The target was a bacterial transposase IS116/IS110/IS902 C-terminal domain-containing protein.

Target sequence: MTIGTRLTEVENQIAQAIDAHPDGAIVRSLPGMGTTLAAEFLAAAGGLERFPTPGALASAAGLAPVLQQSGKMNYQRRSYAGNRALKRVFYQSSFCALQHDELSRTFYDRKRKEGKRHHQALIALARRRINVLHAMLRTRTEFHRPTTGAAAA

Starting minibinder sequence: MEFLERVLKENKEFGEAVFNLVKIVAEYKKKLKKLTEEEKIEIVKSIIKIVLNAFSKEFTEDAKDSIDDELEDDAFKEFYKKNFAKFFE

Predicted starting complex, target first:
Amino acid sequence: MTIGTRLTEVENQIAQAIDAHPDGAIVRSLPGMGTTLAAEFLAAAGGLERFPTPGALASAAGLAPVLQQSGKMNYQRRSYAGNRALKRVFYQSSFCALQHDELSRTFYDRKRKEGKRHHQALIALARRRINVLHAMLRTRTEFHRPTTGAAAA
Amino acid sequence: MEFLERVLKENKEFGEAVFNLVKIVAEYKKKLKKLTEEEKIEIVKSIIKIVLNAFSKEFTEDAKDSIDDELEDDAFKEFYKKNFAKFFE
């Protein structure tokens, strides 16, 4: 039996700070977004002023619709390190949402029926969730699952 | 400490992420209770590990090992005082 490091008190203190932070609670309300991923988002994204539109956040996360500018990468490709961190957050949270949220799974399944591969469908889901999260942060509202949508089972 | 200091300065996104999270946690904890210096140091170490995980694709395994080693080095206490202590004041 492997027992990892017991840093529960420090981890709890960080979780409490995330839960008390206005953005942290909003981020964590999104299905599939746990305390660790919310902490990673806040760390990598900083304030919302860096991302005035949902498209800016999607671009920063490397999840904007592909530019398809073959060979037209700027010389600052390495400066996208923060983009990979944000991409990881949204990719992982979307994968979690597939397991726990019927609306997310329905969207994913529709993309698969359209011919998208798993990765493409998951990225499409992540883009949708970025738009939702950006709107939630901008309006200072937590996620609200529509009650009529819950009957989709 | 020289490697961690360089990473925080030269990898602007990583450095900003570390300081963003330190600020969030420090401001929250200041409102609740006084922390010991040891507690503050452990919080900052945990934050750096969280952010390192988020940025793991940006670092080689050797670089991640070097950061881990520096976090456990006795010199980290002075590094904390120089770079992070003011956020808990």
């Amino acid at each position: 039996m492997t027992i990892g490091t017991r840093l529960t008190e420090v981890e709890n203190q960080i979780a409490q700070a995330i839960d008390a932070h206005p953005d942290g609670a909003i981020v964590r309300s999104l299905p599939g977004m746990g305390t660790t991923l919310a902490a990673e988002f806040l760390a990598a994204a900083g304030g919302l002023e860096r991302f005035p539109t949902p498209g800016a956040l999607a671009s920063a996360a490397g999840l904007a619709p592909v530019l398809q500018q073959s060979g037209k990468m700027n010389y600052q490709r390495r400066s996208y390190a923060g983009n990979r961190a944000l991409k990881r957050v949204f990719y992982q949270s979307s994968f979690c949402a597939l397991q726990h949220d019927e609306l997310s799974r329905t969207f994913y399944d529709r993309k698969r029926k359209e011919g998208k591969r798993h990765h493409q469908a998951l990225i499409a889901l992540a883009r949708r969730r970025i738009n939702v999260l950006h709107a939630m942060l901008r309006t200072r509202t937590e996620f609200h699952r529509p009650t009529t949508g819950a009957a989709a089972a | 400490m020289e490697f961690l200091e360089r990473v925080l300065k030269e990898n602007k996104e990583f450095g900003e992420a570390v300081f963003n999270l330190v600020k969030i946690v420090a401001e929250y904890k200041k409102k609740l209770k006084k922390l010991t210096e040891e507690e503050k140091i452990e919080i900052v170490k945990s934050i750096i590990k969280i952010v390192l995980n988020a940025f793991s694709k940006e670092f080689t395994e050797d670089a991640k090992d070097s950061i881990d080693d520096e976090l456990e080095d006795d010199a980290f206490k002075e590094f904390y005082k120089k770079n992070f202590a003011k956020f808990f004041e």

All structures and binding outcomes here were predicted by computation, and none was measured.

The first mutant changed the binder's glutamate 13 to leucine, lysine 33 to glutamate and phenylalanine 55 to tyrosine. Glu13, in helix 2, had grazed the target's Ser79 through Gly82, while Lys33, in a loop, had no lasting contact. Phe55, in helix 3, had rested on the target's Ala81, Gly82 and Ala85. The calculation favored this mutant, which became the running best. Leu13 brushed the target's Gly82 and Asn83, Tyr55 packed against its Ala85, and Glu33 stayed free. The binder's Glu42 also settled against the target's Arg6, while its Glu58 left Ala81. No single edit could be credited.

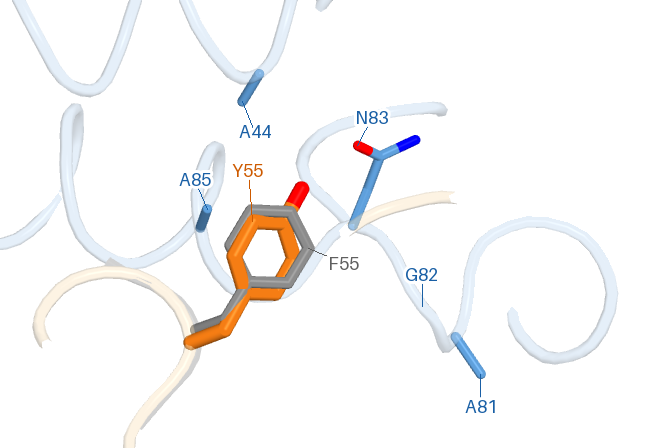
Phenylalanine 55 to tyrosine near the target's Ala81, Asn83 and Ala85, with the old side chain gray, the new one orange and target residues blue. Throughout, dashed lines are the polar contacts of just the one model drawn; some don't hold up in repeat predictions, and the text doesn't count them.

Next came leucine 8 to phenylalanine in helix 1, asparagine 11 to leucine in the following loop, and glycine 15 to alanine in helix 2. None of these had steadily touched the target. The mutant was predicted to bind more weakly, and the model could not place it reliably. The edits may have disturbed the binder's own packing.

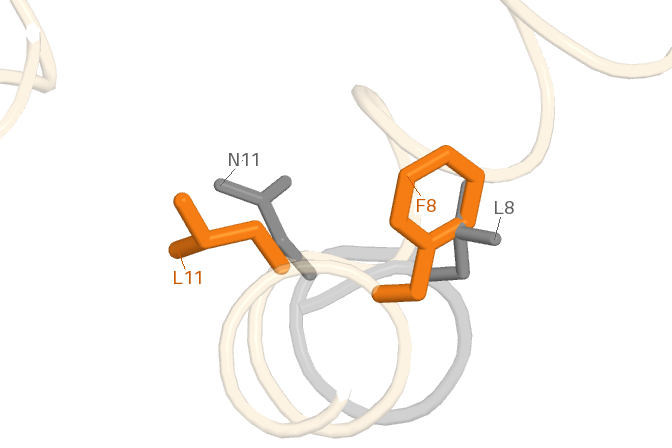
Leucine 8 to phenylalanine and asparagine 11 to leucine, with no target residue near enough to draw.

Serine 46 to glutamate and glutamate 58 to serine, both in helix 3, were combined with aspartate 69 to asparagine in helix 4. Ser46 had just reached the target's Val10 and Ile14, Glu58 had leaned on its Arg84, and Asp69 had no partner. By the model, this mutant was more likely to bind, and all three edits were kept. Glu46 packed on the target's Val10, Glu11 and Ile14, so its longer side chain may have covered enough nonpolar surface to offset repulsion from Glu11. Ser58 only skimmed Arg84, and the binder's Lys29 gained a hydrogen bond to the target's Gln16.

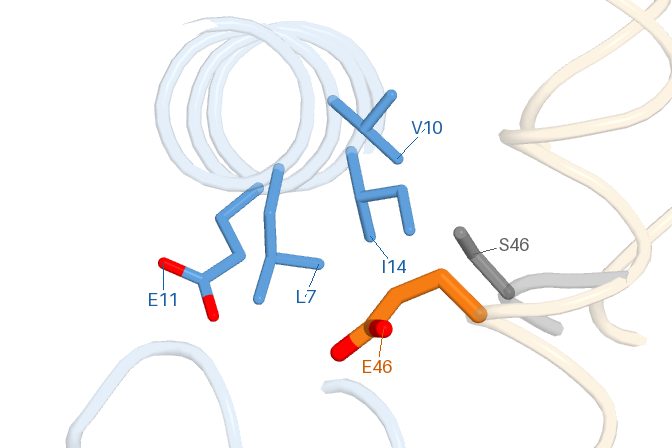
Serine 46 to glutamate beside the target's Val10, Glu11 and Ile14.

Glutamate 42 to phenylalanine altered a helix 3 residue that lightly touched the target's Val10. The calculation disfavored it. Phe42 packed against the target's Arg6, Leu7 and Val10, but the binder's Lys29 lost its bond to Gln16. The ring may have nudged the binder out of position, and added contact alone was evidently not enough.

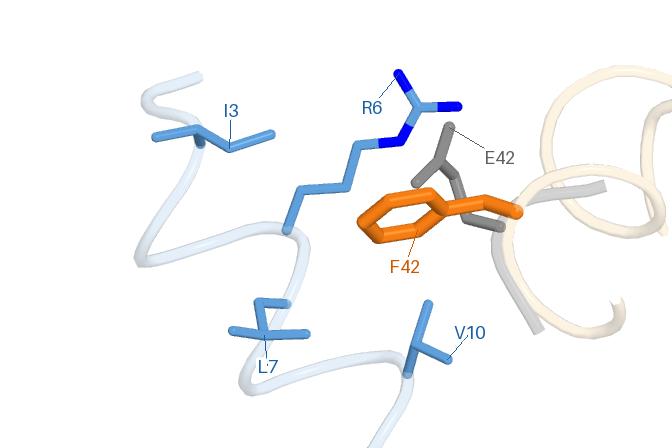
Glutamate 42 to phenylalanine near the target's Arg6, Leu7 and Val10.

Another mutant carried glutamate 33 to aspartate, glutamate 38 to asparagine and glutamate 46 to aspartate. Glu33 and Glu38 had brushed the target's Gln13 and Arg6, respectively, and Glu46 had lain across its Val10, Glu11 and Ile14. Predicted binding was far weaker, with no dependable placement. Aspartate at 46 would keep the repulsive charge while offering less carbon for packing, although the other edits could also have been responsible.

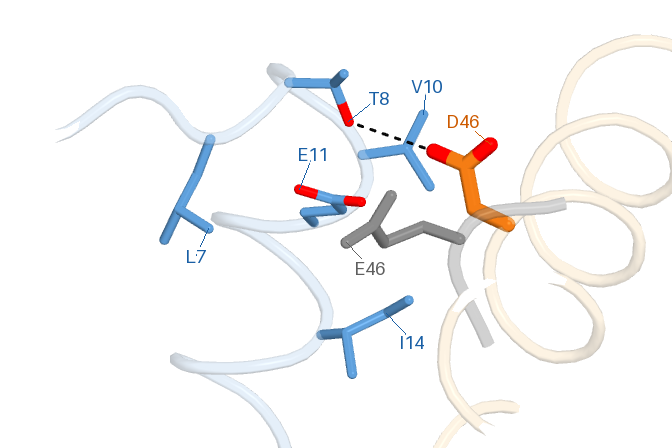
Glutamate 46 to aspartate near the target's Val10, Glu11 and Ile14.

In helix 3, glutamate 39 to aspartate accompanied glutamate 42 to glutamine and tyrosine 55 to glutamine. Glu39 had no regular partner, and Glu42 grazed the target's Val10. In the running best, Tyr55 packed on the target's Asn83 and Ala85 and hydrogen-bonded to Asn83. The model rated this mutant much less likely to bind and found no convincing arrangement. Losing the flat aromatic ring was a plausible cause, as was aspartate's poor fit in helices.

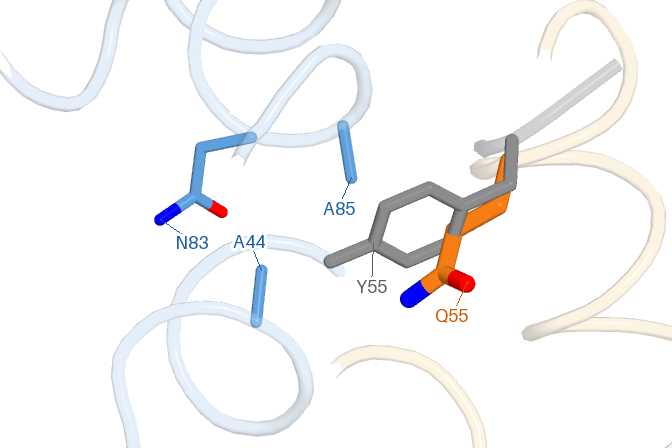
Tyrosine 55 to glutamine near the target's Ala44, Asn83 and Ala85.

Alanine 17 to tryptophan in helix 2 was paired with alanine 54 to tryptophan in helix 3. These alanines had sat against the target's Ala43 and Glu40, respectively. The pair was strongly disfavored by the calculation, and the binder's position became uncertain. Where a methyl group already meets the target, there is probably little room for a double ring.

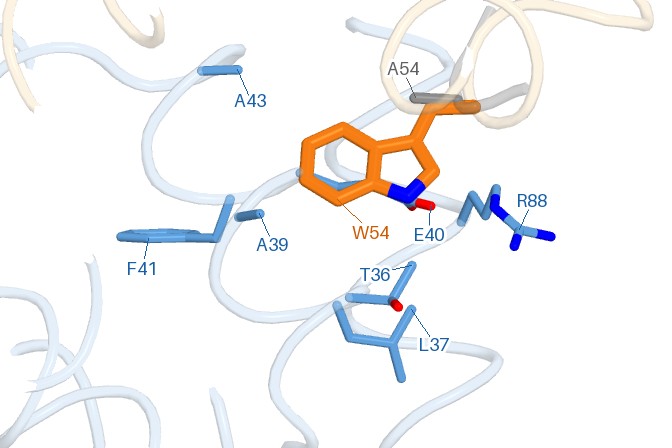
Alanine 54 to tryptophan, with the mutant laid onto the earlier design's pose near the target's Ala39, Glu40 and Ala43.

Glutamate 42 to glutamine was then tried alone, at the residue that skimmed the target's Val10. Predicted binding was essentially unchanged, and the running best stood. Gln42 made the same light contact, suggesting that charge mattered little here. The earlier loss involving this edit therefore more likely came from position 39 or 55.

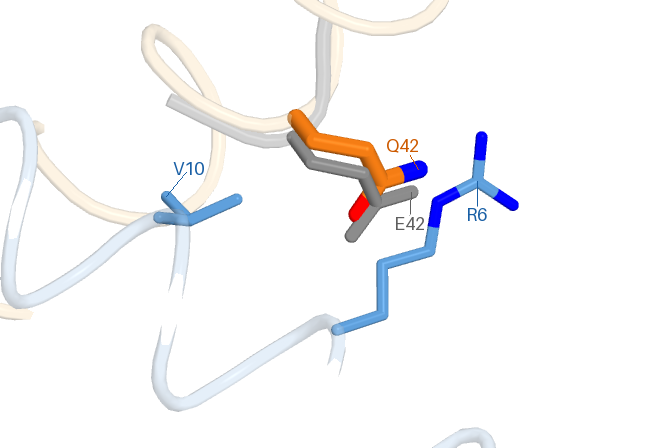
Glutamate 42 to glutamine beside the target's Arg6 and Val10.

The next edits were lysine 29 to asparagine in helix 2 and alanine 54 to asparagine. Lys29 had packed on the target's Gln13 and bonded to its Gln16, while Ala54 met its Glu40. This mutant was less likely to bind, by the model. Asn29 hardly reached Gln13, and Asn54 remained against Glu40. The binder's Tyr28 gained a hydrogen bond to Gln16, and its Tyr55 met the target's Ala81. Shorter reach at 29, or asparagine's weak preference for helices, may have outweighed those gains.

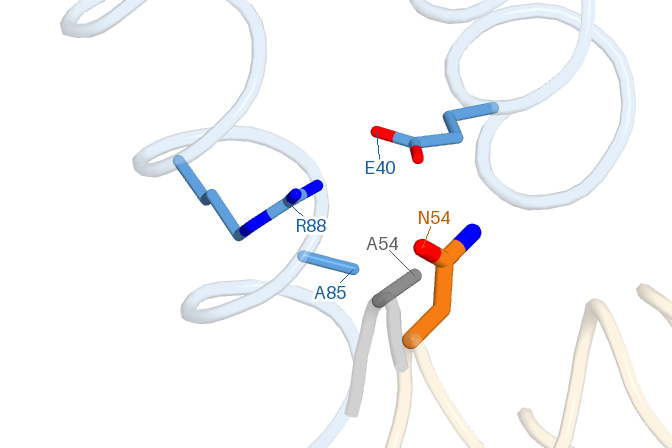
Alanine 54 to asparagine near the target's Glu40, Ala85 and Arg88.

Leucine 13 to tryptophan came with glutamate 46 to asparagine and valine 51 to methionine. Leu13 had brushed the target's Asn83, Glu46 had covered its Val10, Glu11 and Ile14, and Val51, in helix 3, had grazed its Ala43. The calculation disfavored the combination. Trp13 packed on the target's Arg84 and Met51 on its Glu40, but Asn46 held only Val10, and the binder's Lys29 lost its hydrogen bond. A shorter residue at 46 again looked costly, though it was not tested alone.

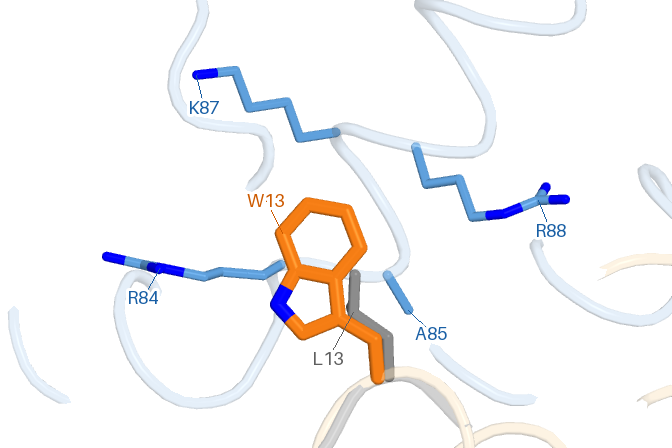
Leucine 13 to tryptophan near the target's Arg84 and Ala85, with the old binder laid onto the new pose.

Helix 2 then received glutamate 16 to alanine and tyrosine 28 to glutamate. Glu16 had lightly touched the target's Ala43 and Arg50, and Tyr28 had lain along its Gln16, Ala17 and Ala20. The mutant was predicted to bind much more weakly. Ala16 lost contact, Glu28 lay against the target's Ala17, Ala20 and His21, and the binder's Lys29 no longer bonded to Gln16. A carboxylate was probably a poor substitute for a ring over these alanines, and removing a negative charge near Arg50 may have added to the cost.

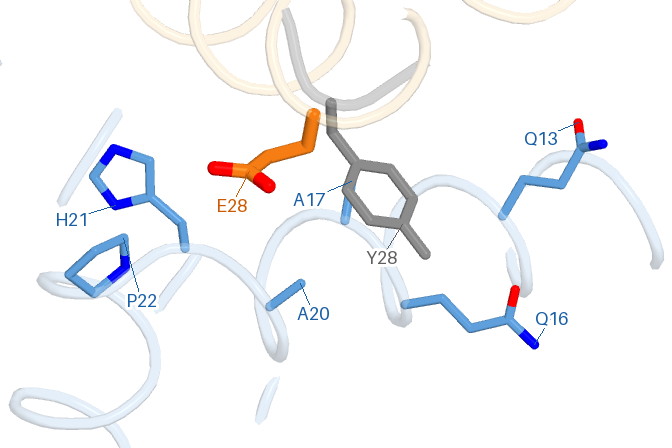
Tyrosine 28 to glutamate near the target's Gln16, Ala17, Ala20 and His21.

Lysine 57 to glutamate reversed the charge of a helix 3 residue that just touched the target's Arg84. Tighter binding was predicted, and this mutant became the running best. Glu57 formed a salt bridge with Arg84. Because the edit stood alone, the gain belonged to it, most likely through replacing repulsion with attraction.

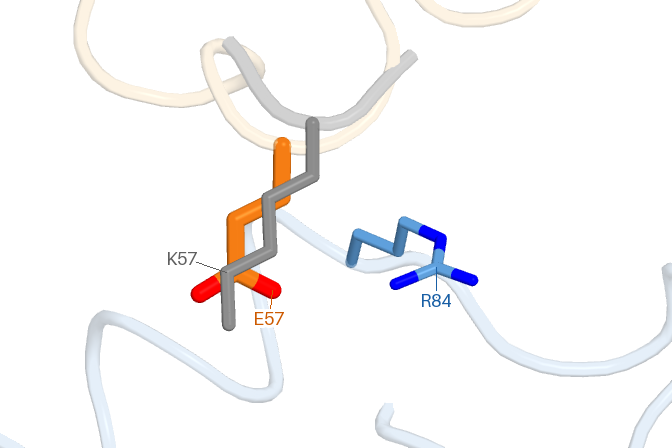
Lysine 57 to glutamate beside the target's Arg84.

Glutamate 39 to aspartate was next combined with glutamate 46 to lysine and isoleucine 47 to lysine, all in helix 3. Glu39 had been near the target's like-charged Glu9, Glu46 had packed on its Val10, Glu11 and Ile14, and Ile47 had grazed Ile14. The calculation heavily disfavored this mutant and gave no trustworthy placement. Lys46 might have complemented Glu11, but a charge at hydrophobic position 47 could have upset the binder's core. Asp39 was also suspect, having now appeared in two large losses.

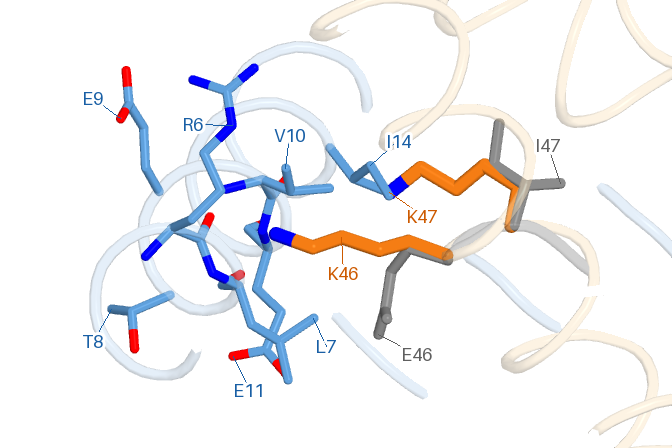
Glutamate 46 to lysine and isoleucine 47 to lysine, with the mutant laid onto the earlier design's pose near the target's Val10, Glu11 and Ile14.

Isoleucine 24 to tryptophan in helix 2 was joined by asparagine 53 to histidine in helix 3. Ile24 had nestled against the target's His21 and Leu42, while Asn53 brushed its Glu40 and Arg88. By the model, binding became far less likely. Trp24 spread over the target's Ala17, Ala20, His21 and Pro22 and bonded to the Ala17 backbone. His53 bonded to the target's Glu40, Tyr55 met its Ala44, and Glu57 gained a backbone hydrogen bond with its Arg84. However, the binder's Asn20 and Leu21 both lost their hold on the target's Ala43, suggesting that the bulky ring had levered helix 2 away.

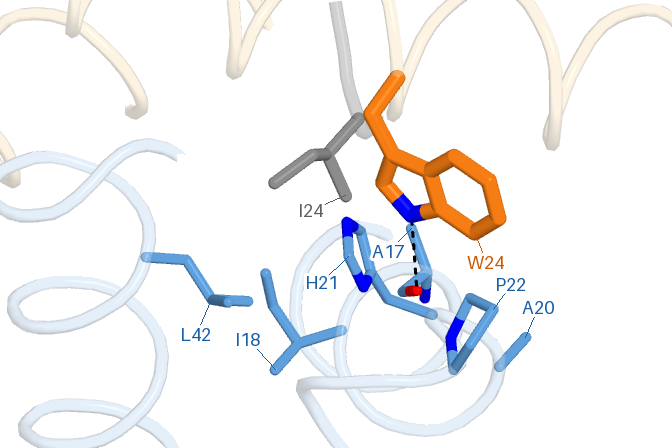
Isoleucine 24 to tryptophan near the target's Ala17, His21, Pro22 and Leu42.

Lysine 29 to leucine was tried with glutamate 89 to glutamine. Lys29 had rested on the target's Gln13 and bonded to its Gln16, while Glu89, at the chain's end, had no contact. The mutant was predicted to bind more tightly, and both edits were carried forward. Leu29 kept the Gln13 packing without the hydrogen bond, Gln89 stayed free, and the binder's Ile43 settled onto the target's Val10. Nonpolar packing at 29, which asparagine had largely lost, seemed to matter more than the bond.

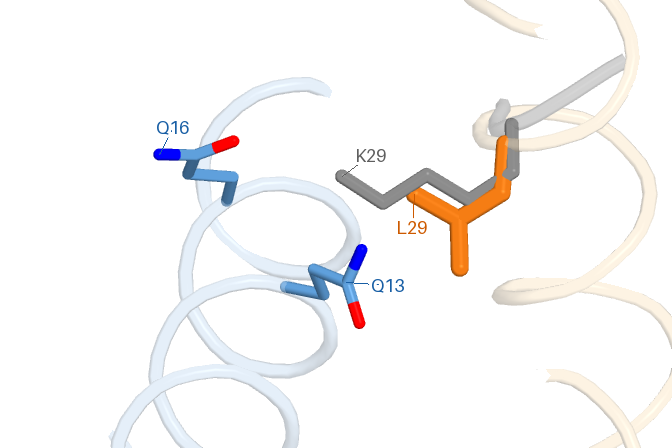
Lysine 29 to leucine beside the target's Gln13 and Gln16.

Threonine 36 to serine changed a loop residue with no lasting target contact. The calculation showed no real preference, so the running best was retained. Ser36 likewise stayed clear of the target, and the missing methyl group apparently mattered little.

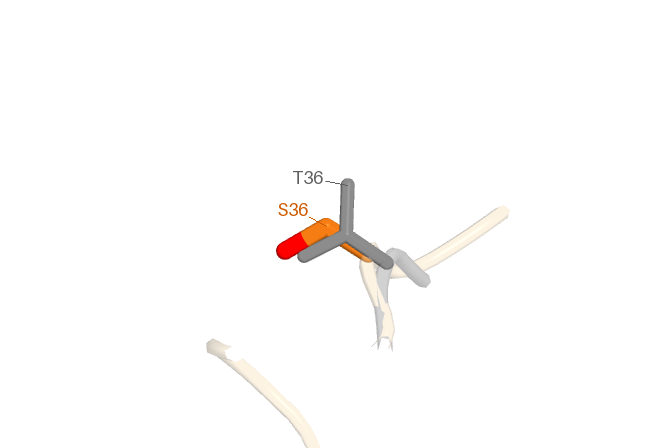
Threonine 36 to serine, with no target residue close enough to show.

Glutamate 2 to serine, tyrosine 55 to phenylalanine and aspartate 73 to serine came together. Glu2 and Asp73 lay in loops without steady target contact, while Tyr55 had bonded to the target's Asn83 and packed on Asn83 and Ala85. This mutant was favored by the calculation and became the running best. Phe55 kept only the Ala85 packing, and neither serine engaged the target. The contacts did not explain the gain, but the tyrosine hydroxyl appeared dispensable.

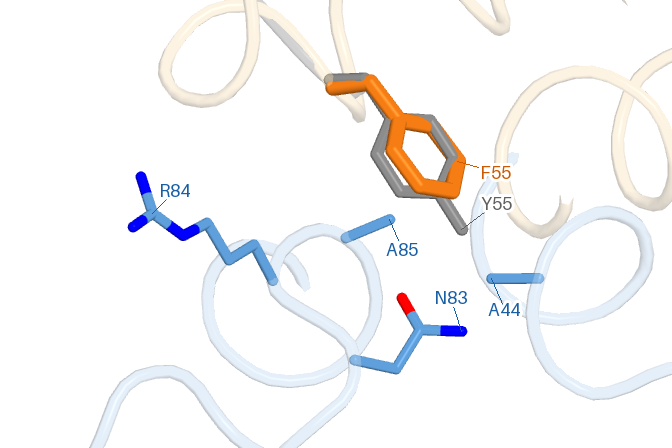
Tyrosine 55 to phenylalanine near the target's Asn83, Arg84 and Ala85.

That mutant was the best overall, with a confidently modelled interface and far tighter predicted binding than the starting design. It carried Ser2, Leu13, Leu29, Glu33, Glu46, Glu57, Ser58, Asn69, Ser73 and Gln89, with position 55 back at phenylalanine.

Final sequence: MSFLERVLKENKLFGEAVFNLVKIVAEYLKKLEKLTEEEKIEIVKEIIKIVLNAFSESFTEDAKDSIDNELESDAFKEFYKKNFAKFFQ

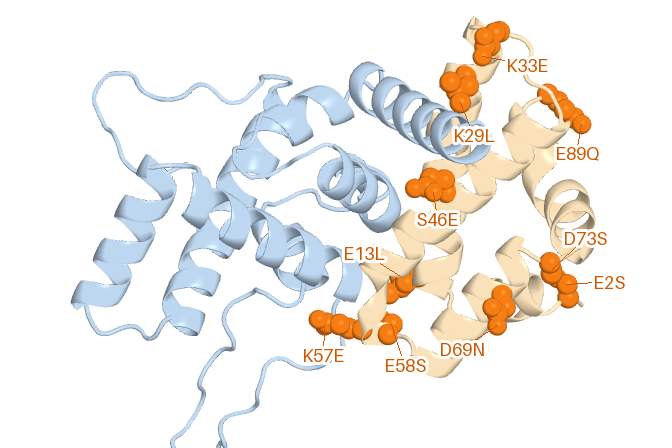
The final complex, with the target pale blue, the binder pale orange and side chains that differ from the start as orange spheres.

For this target, the predictions favor a close, largely nonpolar fit along the binder's helices 2 and 3. In helix 2, small Ala17 and the Asn20 hydrogen bond meet the target's Ala43, with the bond going to its backbone. Aliphatic Leu21, Ile24 and Val25 cover the target's Ala39, Ala43, His21, Leu42, Ile14 and Ala17. An aromatic ring at binder position 28 suits the target's Gln16, Ala17 and Ala20, while leucines at 13 and 29 meet its Asn83 and Gln13.

In helix 3, the favored arrangement puts Ile43, Ile50 and the long Glu46 over the target's Val10 and Ile14, and Glu39 against its Arg6. Asn53 bonds to the target's Glu40 beside a small Ala54, and an aromatic ring at 55 covers its Ala85. Glutamate is preferred over lysine at 57, near the target's Arg84, although that salt bridge was not among the final model's main contacts.

The predictions argue against phenylalanine at binder position 42. Less certainly, since these edits came in groups, they disfavor tryptophan at 17, 24 or 54, short side chains at 29 or 46, aspartate at 39, a charge at 47, and loss of the ring at 28 or 55.